Interviewer: How does a nanobody grip a site that mixes greasy side chains, which favor burial, with polar loops that readily bond to water? That is the problem posed by this IclR-ED domain-containing protein from Gammaproteobacteria.

The target sequence is: MRLSNIEELIEYDGQISVGYMNPVGCVAVANDEHNTLAMLKRRPDESFMDLLKRLDQAIERAVEHEEYIDEINT

The starting nanobody is: QLQLVESGGGLVQAGGSMRLSCAASGFKIIAYMGWHRQAPGKQRELVAKIFFQNTEYDDSVKGRFTISRDNTKNTVYLQMNSLKVEDTAVYYCAASKTLGLRGTDYWGQGTQVTVSS

In silico complex, binder last:
């Protein structure tokens, strides 16, 4: 399995953060040097690796299509 | 251009109320928003922050101040009630692009709040 968008993001001073945020639950966030690119909520029954795959795809949508996915503050 | 702009500061009588607003522009997503303050001769300190519905307050303002957020406008508010002379400070809007693990990434220019006796 490849997480190529996460790998590229980190190579150019980006970050990902995954953690539990009461009362929302588990949240995955990606940012570049200047902006938050995606903010995802882990789904019930979603594995950690599937959450990372979704984050990887969300990063691609932000970088390639200027589509920013925020599942938390909508 | 990423920008945080505070408004609503000014002079208020002790025991009074004041509402601060902070408008965020140019941001795609903002994870945390919040308020800090700096009184003369003191370090800047956290007043309140908000992520989704999760709020945190400094002990000195609990029960008197309320933070809220309008995500449709990317605007955060600080309702300040029962103001004391000790609340006199420059209030800064703050935003974070992370889960808050490394503090504040963006600051506004600040708005002066002066509480007179």
């Amino acid at each position: 399995m490849r997480l190529s968008n996460i790998e590229e993001l980190i190579e150019y001073d980006g970050q990902i953060s995954v953690g539990y945020m009461n009362p929302v639950g588990c949240v995955a966030v990606a940012n570049d040097e200047h902006n938050t690119l995606a903010m995802l909520k882990r789904r019930p029954d979603e594995s950690f690796m599937d959450l990372l795959k979704r984050l990887d795809q969300a990063i691609e949508r932000a970088v390639e299509h200027e589509e920013y996915i925020d599942e938390i503050n909508t | 251009q990423l920008q945080l702009v505070e408004s609503g500061g000014g002079l208020v009588q002790a025991g009074g109320s004041m509402r601060l607003s902070c408008a965020a522009s140019g941001f795609k997503i903002i994870a945390y928003m919040g308020w800090h303050r700096q009184a003369p001769g003191k370090q800047r300190e956290l007043v309140a922050k908000i992520f989704f519905q999760n709020t945190e307050y400094d002990d000195s303002v609990k029960g008197r101040f309320t933070i809220s957020r309008d995500n449709t406008k990317n605007t955060v508010y600080l309702q300040m009630n029962s103001l004391k002379v000790e609340d006199t400070a420059v209030y800064y809007c703050a935003a974070s692009k992370t889960l808050g693990l490394r503090g504040t990434d963006y600051w506004g220019q600040g708005t002066q709040v002066t509480v007179s006796s």

Designer: Every structure and binding effect here is computed, not measured. Numbering runs sequentially along each chain, without an antibody scheme. Each design modifies the parent sequence, meaning the best so far.

Interviewer: True or false: Ile29→Leu, in the binder's CDR1 loop, weakens predicted binding.

Designer: False; it is roughly equal. Neither version settles into a reliable pose, so there are no contacts to compare. Ile29 stays.

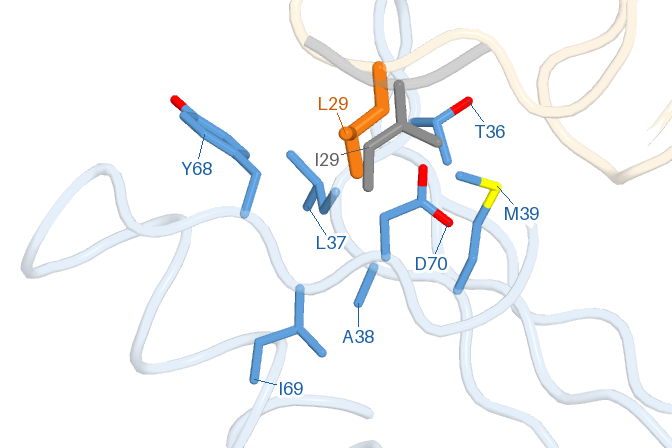
Ile29→Leu, with the old side chain gray, the new one orange, and target residues including Thr36, Met39 and Tyr68 blue. These views use one predicted model apiece and draw its polar contacts as dashes; the text goes by what most predictions agree on, which may be fewer bonds.

Interviewer: How would you classify the effect of Asn54→Val in CDR2 with Lys97→Gln and Leu99→Thr in CDR3?

Designer: Predicted binding increases, and this becomes the parent sequence. A credible pose appears: Val54 rests against target Pro23, Gln97 hydrogen-bonds to the backbone of target His34 and Thr36, and Thr99 grazes target Gln15 and Asn31. A neutral amide plausibly suits that backbone, but no replacement can be credited alone.

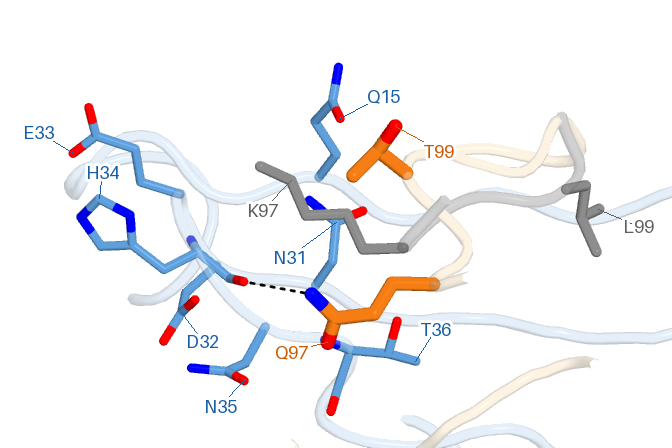
Lys97→Gln and Leu99→Thr beside target Gln15, Asn31, His34 and Thr36.

Interviewer: Is binding lost with Lys28→Ile, Ile30→Thr and Ala31→Gly in CDR1?

Designer: Yes, predicted binding declines sharply, and no dependable pose remains. In the parent sequence, Lys28 lies against target Asn35 and Tyr68, while the backbones of Ile30 and Ala31 bond to target Asn73. Losing lysine's reach and adding glycine's flexibility may unsettle that arrangement.

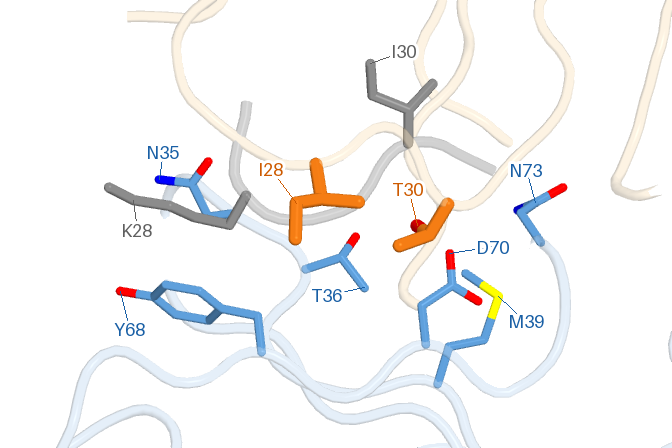
Lys28→Ile and Ile30→Thr, overlaid on the parent pose near target Asn35, Tyr68 and Asn73.

Interviewer: Is the Gln53→Gly design worse at binding than the parent sequence?

Designer: Yes, it is predicted to be worse, and its placement becomes uncertain. Gln53, in CDR2, has no consistent target partner, so contacts do not explain the loss.

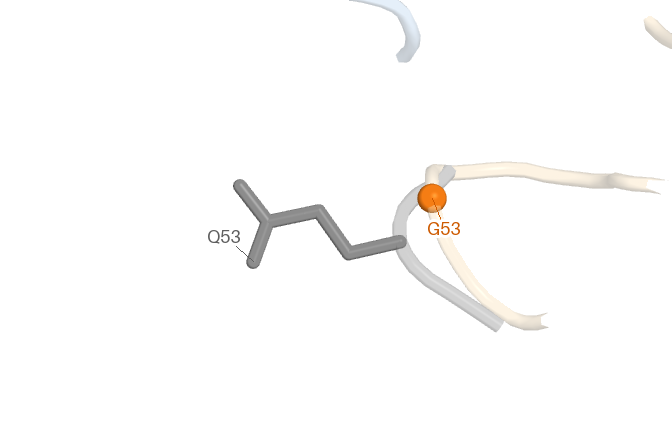
Gln53→Gly, overlaid on the parent pose, with no target residue close enough to draw.

Interviewer: True or false: the Ile29→Trp design binds less tightly than the parent sequence.

Designer: True, far less tightly in the prediction. Ile29 nestles among target Thr36, Leu37, Ala38, Met39, Tyr68 and Asp70. With tryptophan there is no convincing pose, suggesting that its rigid double ring is too large for this pocket.

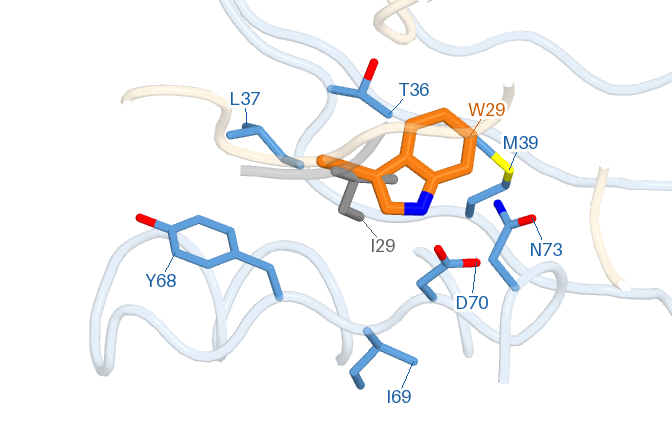
Ile29→Trp, overlaid on the parent pose near target Thr36, Met39 and Tyr68.

Interviewer: Take Ala31→Pro, Gln97→Ser, Gly100→Tyr and Leu101→Pro together. Is binding increased, decreased or unchanged?

Designer: Increased, as modelled, and all four carry forward. Where Gly100 only brushes the target, Tyr100 bonds to the backbone of target Asp13 and lies against Gly14, Gln15 and Asn31 through Glu33. Ser97 keeps bonds to target His34 and Thr36, the latter backbone to backbone. Pro31 trades a bond to target Asn73 for packing on Thr36, while Pro101 gives up leucine's contacts with target Ser17 and Gly19. Tyrosine's broad ring may outweigh the losses here and elsewhere, though its effect is not isolated.

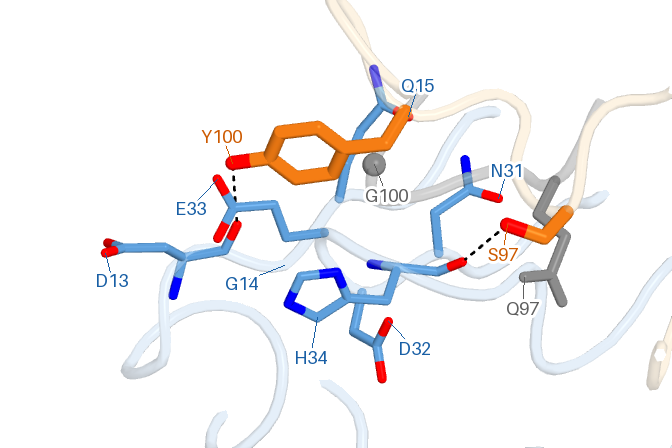
Gly100→Tyr and Gln97→Ser near target Asp13, Gln15 and His34, with the old binder overlaid on the new pose.

Interviewer: Is binding lost with Ile29→Leu in this parent sequence?

Designer: Yes, computed binding falls steeply. Leucine keeps isoleucine's partners, adds target Leu37 and forms a backbone bond with target Thr36, while binder Asn71 loses contact with target Thr74. Those changes do not account for so large a drop.

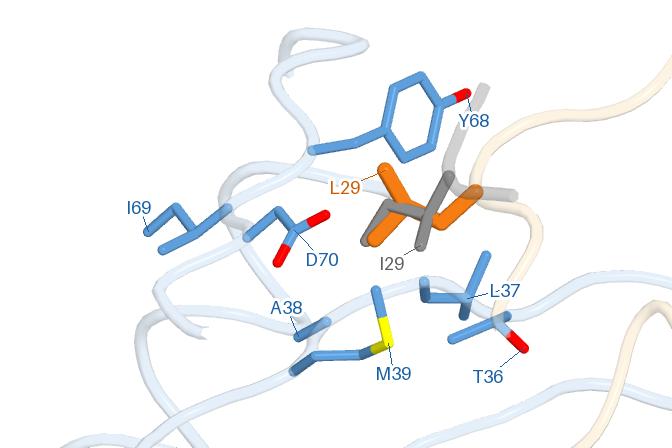
Ile29→Leu among target Thr36, Leu37, Met39 and Tyr68.

Interviewer: Is a design with Ile29→Met, Phe52→Val and Tyr100→Lys a worse binder?

Designer: Yes, far worse by prediction. Met29 keeps the same neighbors. In CDR2, Val52 loses phenylalanine's packing on target Met21 and Met39, though it touches Val24 and Ile72 and bonds to Asn73. Lys100 retains only target Asn31 from tyrosine's partners. Removing both rings may leave too much surface uncovered.

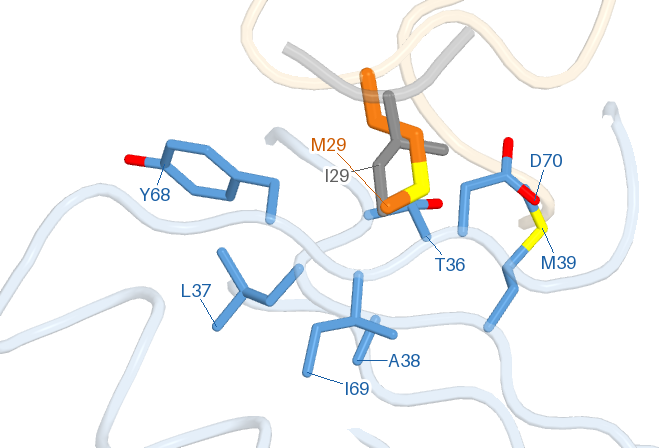
Ile29→Met among target Thr36, Ala38, Met39 and Tyr68.

Interviewer: True or false: Thr99→Ser loosens binding.

Designer: True, modelled binding is weaker. Thr99 hydrogen-bonds to target Asn31 and Thr36, whereas serine merely skims them and target Val29. Both side chains have a hydroxyl, so threonine's extra methyl may help hold this part of CDR3 in bonding position.

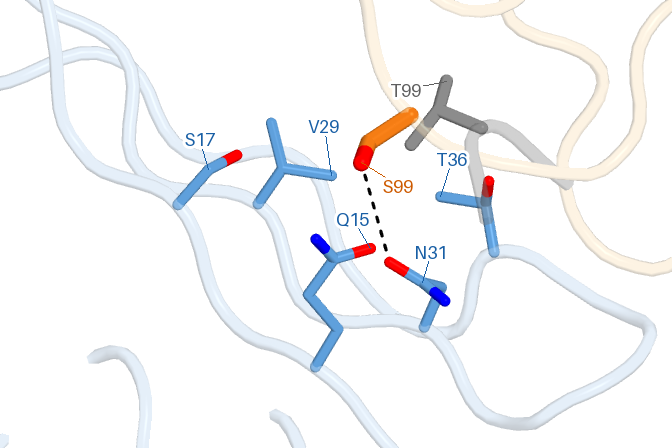
Thr99→Ser beside target Val29, Asn31 and Thr36.

Interviewer: Classify the effect of Pro31→His: increased, decreased or unchanged binding?

Designer: Greatly decreased, in the prediction. Pro31 sits against target Thr36, but the histidine design has no trustworthy pose. Alanine also permits a pose here in an earlier parent sequence, so histidine's bulk may matter more than the loss of proline's rigidity.

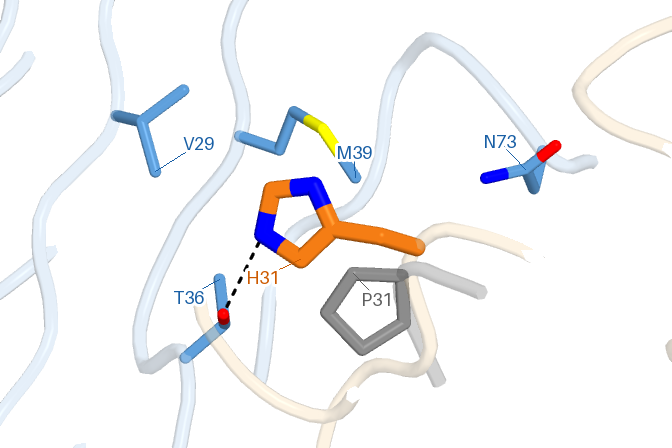
Pro31→His near target Val29, Thr36, Met39 and Asn73.

Interviewer: Is binding lost with Phe52→Leu, Gln53→Gly and Ser97→Gln?

Designer: No, a gain is predicted, giving a new parent sequence. Leu52 keeps target Met21 and Met39 while releasing Ile72, and binder Val54 now reaches Met21 too. Gly53 lightly touches target Val24, Ile72 and Asn73. Gln97 bonds to target Thr36 but no longer His34. Since glycine alone is unfavorable earlier, its effect may depend on its neighbors, or the other replacements may outweigh it.

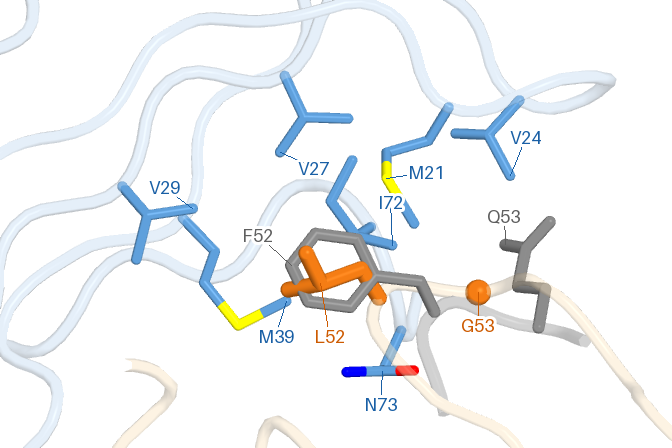
Phe52→Leu and Gln53→Gly near target Met21, Met39 and Ile72.

Interviewer: Do Ile30→Pro, Phe51→Tyr and Gly53→Thr make a worse binder?

Designer: Yes, a much worse one is expected, with no well-defined pose. The original residues make only glancing contacts, Ile30 with target Asn73, Phe51 with target Met21, and Gly53 around target Ile72. Altered loop shape or crowding therefore seems likelier than lost packing.

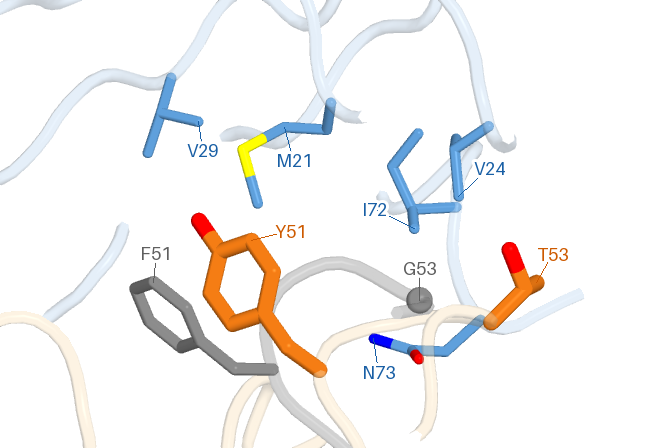
Phe51→Tyr and Gly53→Thr, overlaid on the parent pose near target Met21, Val24 and Ile72.

Interviewer: True or false: Ile50→Asn makes binding less tight.

Designer: False; predicted binding is about equal. Ile50, in CDR2, has no lasting target contact, and asparagine only just reaches target Asn73, which suggests a peripheral position. The parent sequence keeps isoleucine.

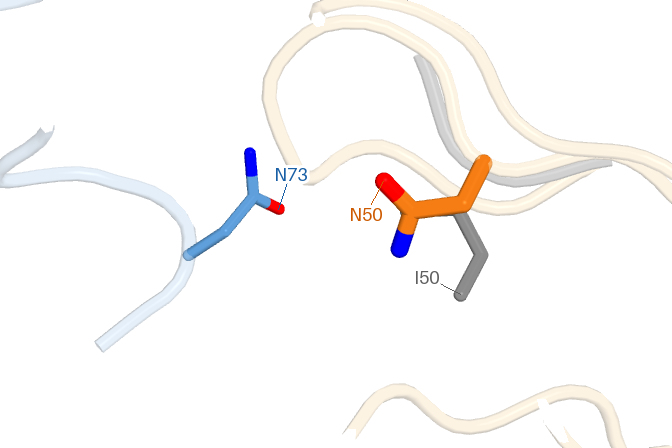
Ile50→Asn beside target Asn73.

Interviewer: How do you classify Lys28→Gly, Leu52→Phe and Thr98→Ile together?

Designer: Predicted binding decreases. Phe52 adds target Val27, Val29 and Ile72 to the methionines, and Ile98 adds target Asn31. However, Gly28 gives up lysine's packing on target Asn35 and Tyr68, and binder Thr99 loses a hydrogen bond to target Asn31. The extra nonpolar contact apparently fails to repay those losses.

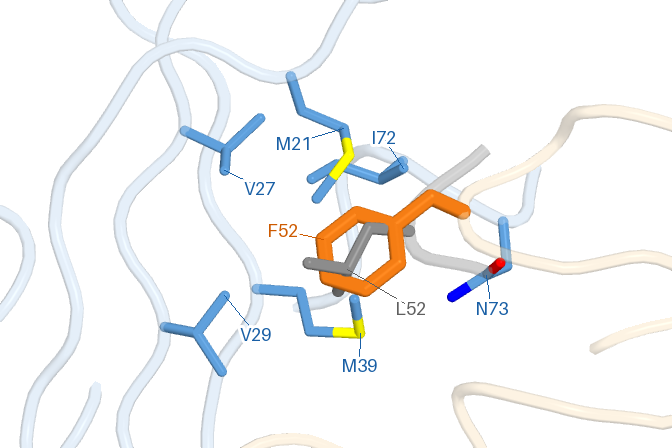
Leu52→Phe among target Met21, Val27, Val29, Met39 and Ile72.

Interviewer: Is binding lost with Lys28→Met, Ile29→Trp, Leu52→Tyr and Val54→Gln?

Designer: Yes, modelled binding drops heavily, and the binder cannot be placed reliably. Lys28 and Ile29 normally flank target Tyr68, while Leu52 and Val54 cover target Met21. Tryptophan is a suspect, given its earlier result alone, but polar groups beside the methionine could also hurt.

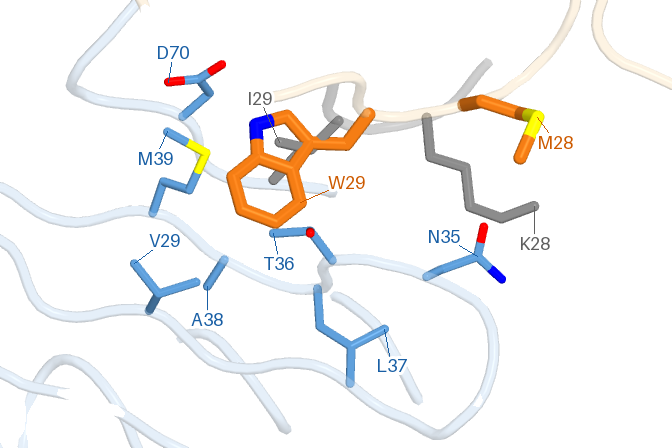
Ile29→Trp and Lys28→Met, overlaid on the parent pose near target Asn35, Thr36 and Met39.

Interviewer: Is Ile29→Leu worse than the present parent sequence?

Designer: No, it is predicted to bind better, and it is kept. Leu29 adds target Leu37 to isoleucine's partners, and binder Leu52 gains target Val29. The same replacement is neutral at first and later very harmful, so moving the side chain's branch point seems to pay only with suitable surrounding loops.

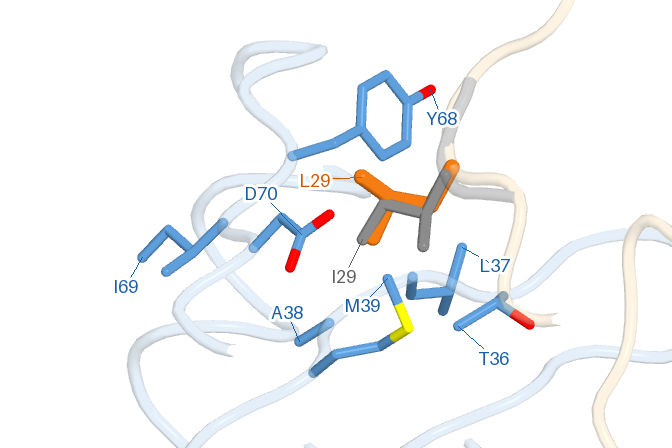
Ile29→Leu beside target Leu37, Ala38, Met39 and Tyr68.

Interviewer: True or false: Asp105→Ile, in CDR3, weakens binding.

Designer: False; computed binding is tighter, and Ile105 carries forward. Neither residue steadily touches the target. Elsewhere, Leu29 gains target Ile69, Gln97 bonds to target Asn35, and Thr98 bonds to the backbone of target Asp32. Lys28 leaves target Asn35, and Thr99 loses its backbone bond to target Asn31. The benefit looks indirect, perhaps through loop shape or removing a negative charge from a binder facing an acidic target.

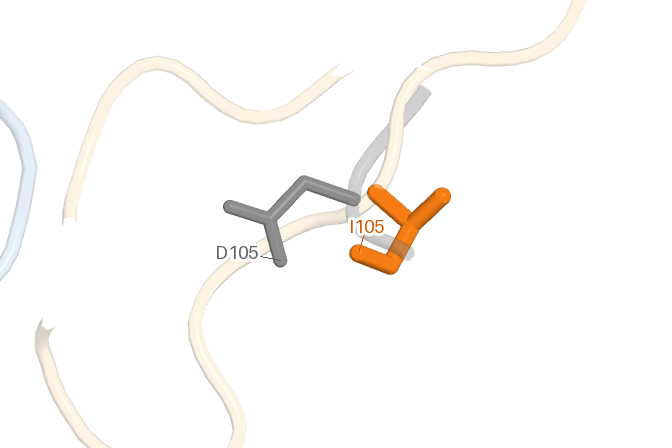
Asp105→Ile, with no target residue close enough to draw.

Interviewer: With Leu52→Val, Gly53→Thr, Val54→Ile and Thr98→Asn, does binding rise, fall or hold?

Designer: It is predicted to fall a long way, leaving no clear pose. In the parent sequence, Leu52 spans target Met21, Val29 and Met39, Val54 shares Met21, and Thr98 lies along target Asp32 through Asn35. Three consecutive beta-branched residues might distort CDR2, but that cannot be separated from the CDR3 replacement.

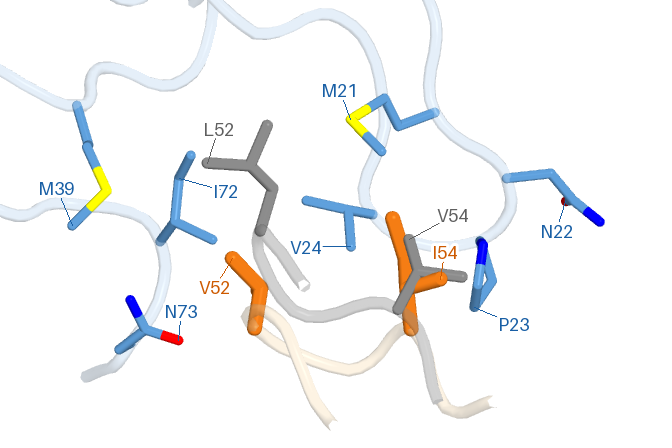
Leu52→Val and Val54→Ile, overlaid on the parent pose near target Met21, Pro23 and Met39.

Interviewer: Is binding lost with Leu52→Gln, Thr98→Arg and Tyr100→Phe?

Designer: Yes, predicted binding declines severely. Gln52 keeps target Met21 but loses Val29 and Met39. Phe100, lacking the hydroxyl, keeps target Gln15 but leaves Asp32 and Glu33 for Ser17. Arg98 bonds to the backbone of both acidic residues, which apparently cannot compensate. A polar amide on the greasy patch is one plausible cost.

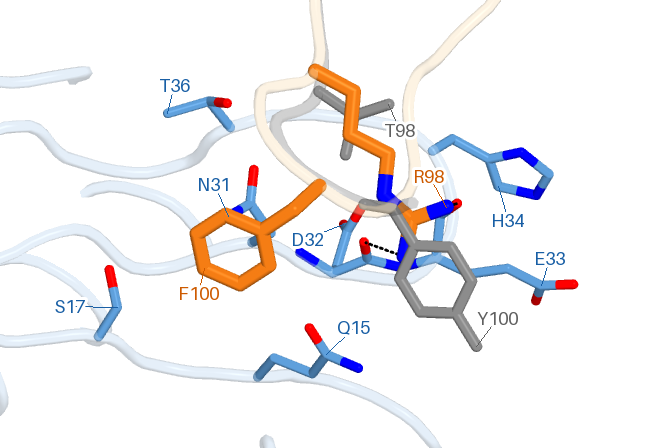
Thr98→Arg and Tyr100→Phe near target Gln15, Ser17, Asp32 and Glu33.

Interviewer: Which design is best overall?

Designer: The one completed by Asp105→Ile. It is predicted to bind far better than the start, with a confidently modelled interface. It also carries Leu29, Pro31, Leu52, Gly53, Val54, Gln97, Thr99, Tyr100 and Pro101.

Its sequence is: QLQLVESGGGLVQAGGSMRLSCAASGFKLIPYMGWHRQAPGKQRELVAKIFLGVTEYDDSVKGRFTISRDNTKNTVYLQMNSLKVEDTAVYYCAASQTTYPRGTIYWGQGTQVTVSS

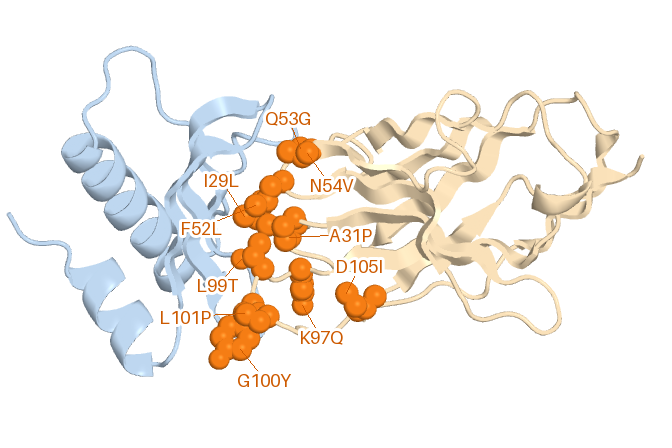
The whole final complex, with the target pale blue, the binder pale orange, and side chains that differ from the start as orange spheres.

Interviewer: What does this target want from a binder?

Designer: The predictions favor medium-sized aliphatic side chains on its nonpolar surfaces. Binder Leu29 fills the pocket between target Thr36 through Met39 and Tyr68 through Asp70, flanked by Lys28 bonding to target Tyr68 and a compact Pro31 on target Thr36. Leu52 covers target Met21, Val29 and Met39, with Val54 alongside. Framework Arg69 and Asn71 lean on target Asn73.

Along the target's polar stretch from Asn31 to Thr36, they favor neutral hydrogen-bonding residues: binder Gln97, Thr98, Thr99 and Tyr100. Away from the interface, isoleucine beats aspartate at binder position 105.

They disfavor tryptophan at binder position 29, histidine at 31 and serine at 99. Less certainly, since these come in combinations, they disfavor replacing Lys28 or Tyr100, valine or polar residues at 52, and threonine at 53. Leu29 and Gly53 appear in favored designs only alongside particular residues, so judge each within its parent sequence.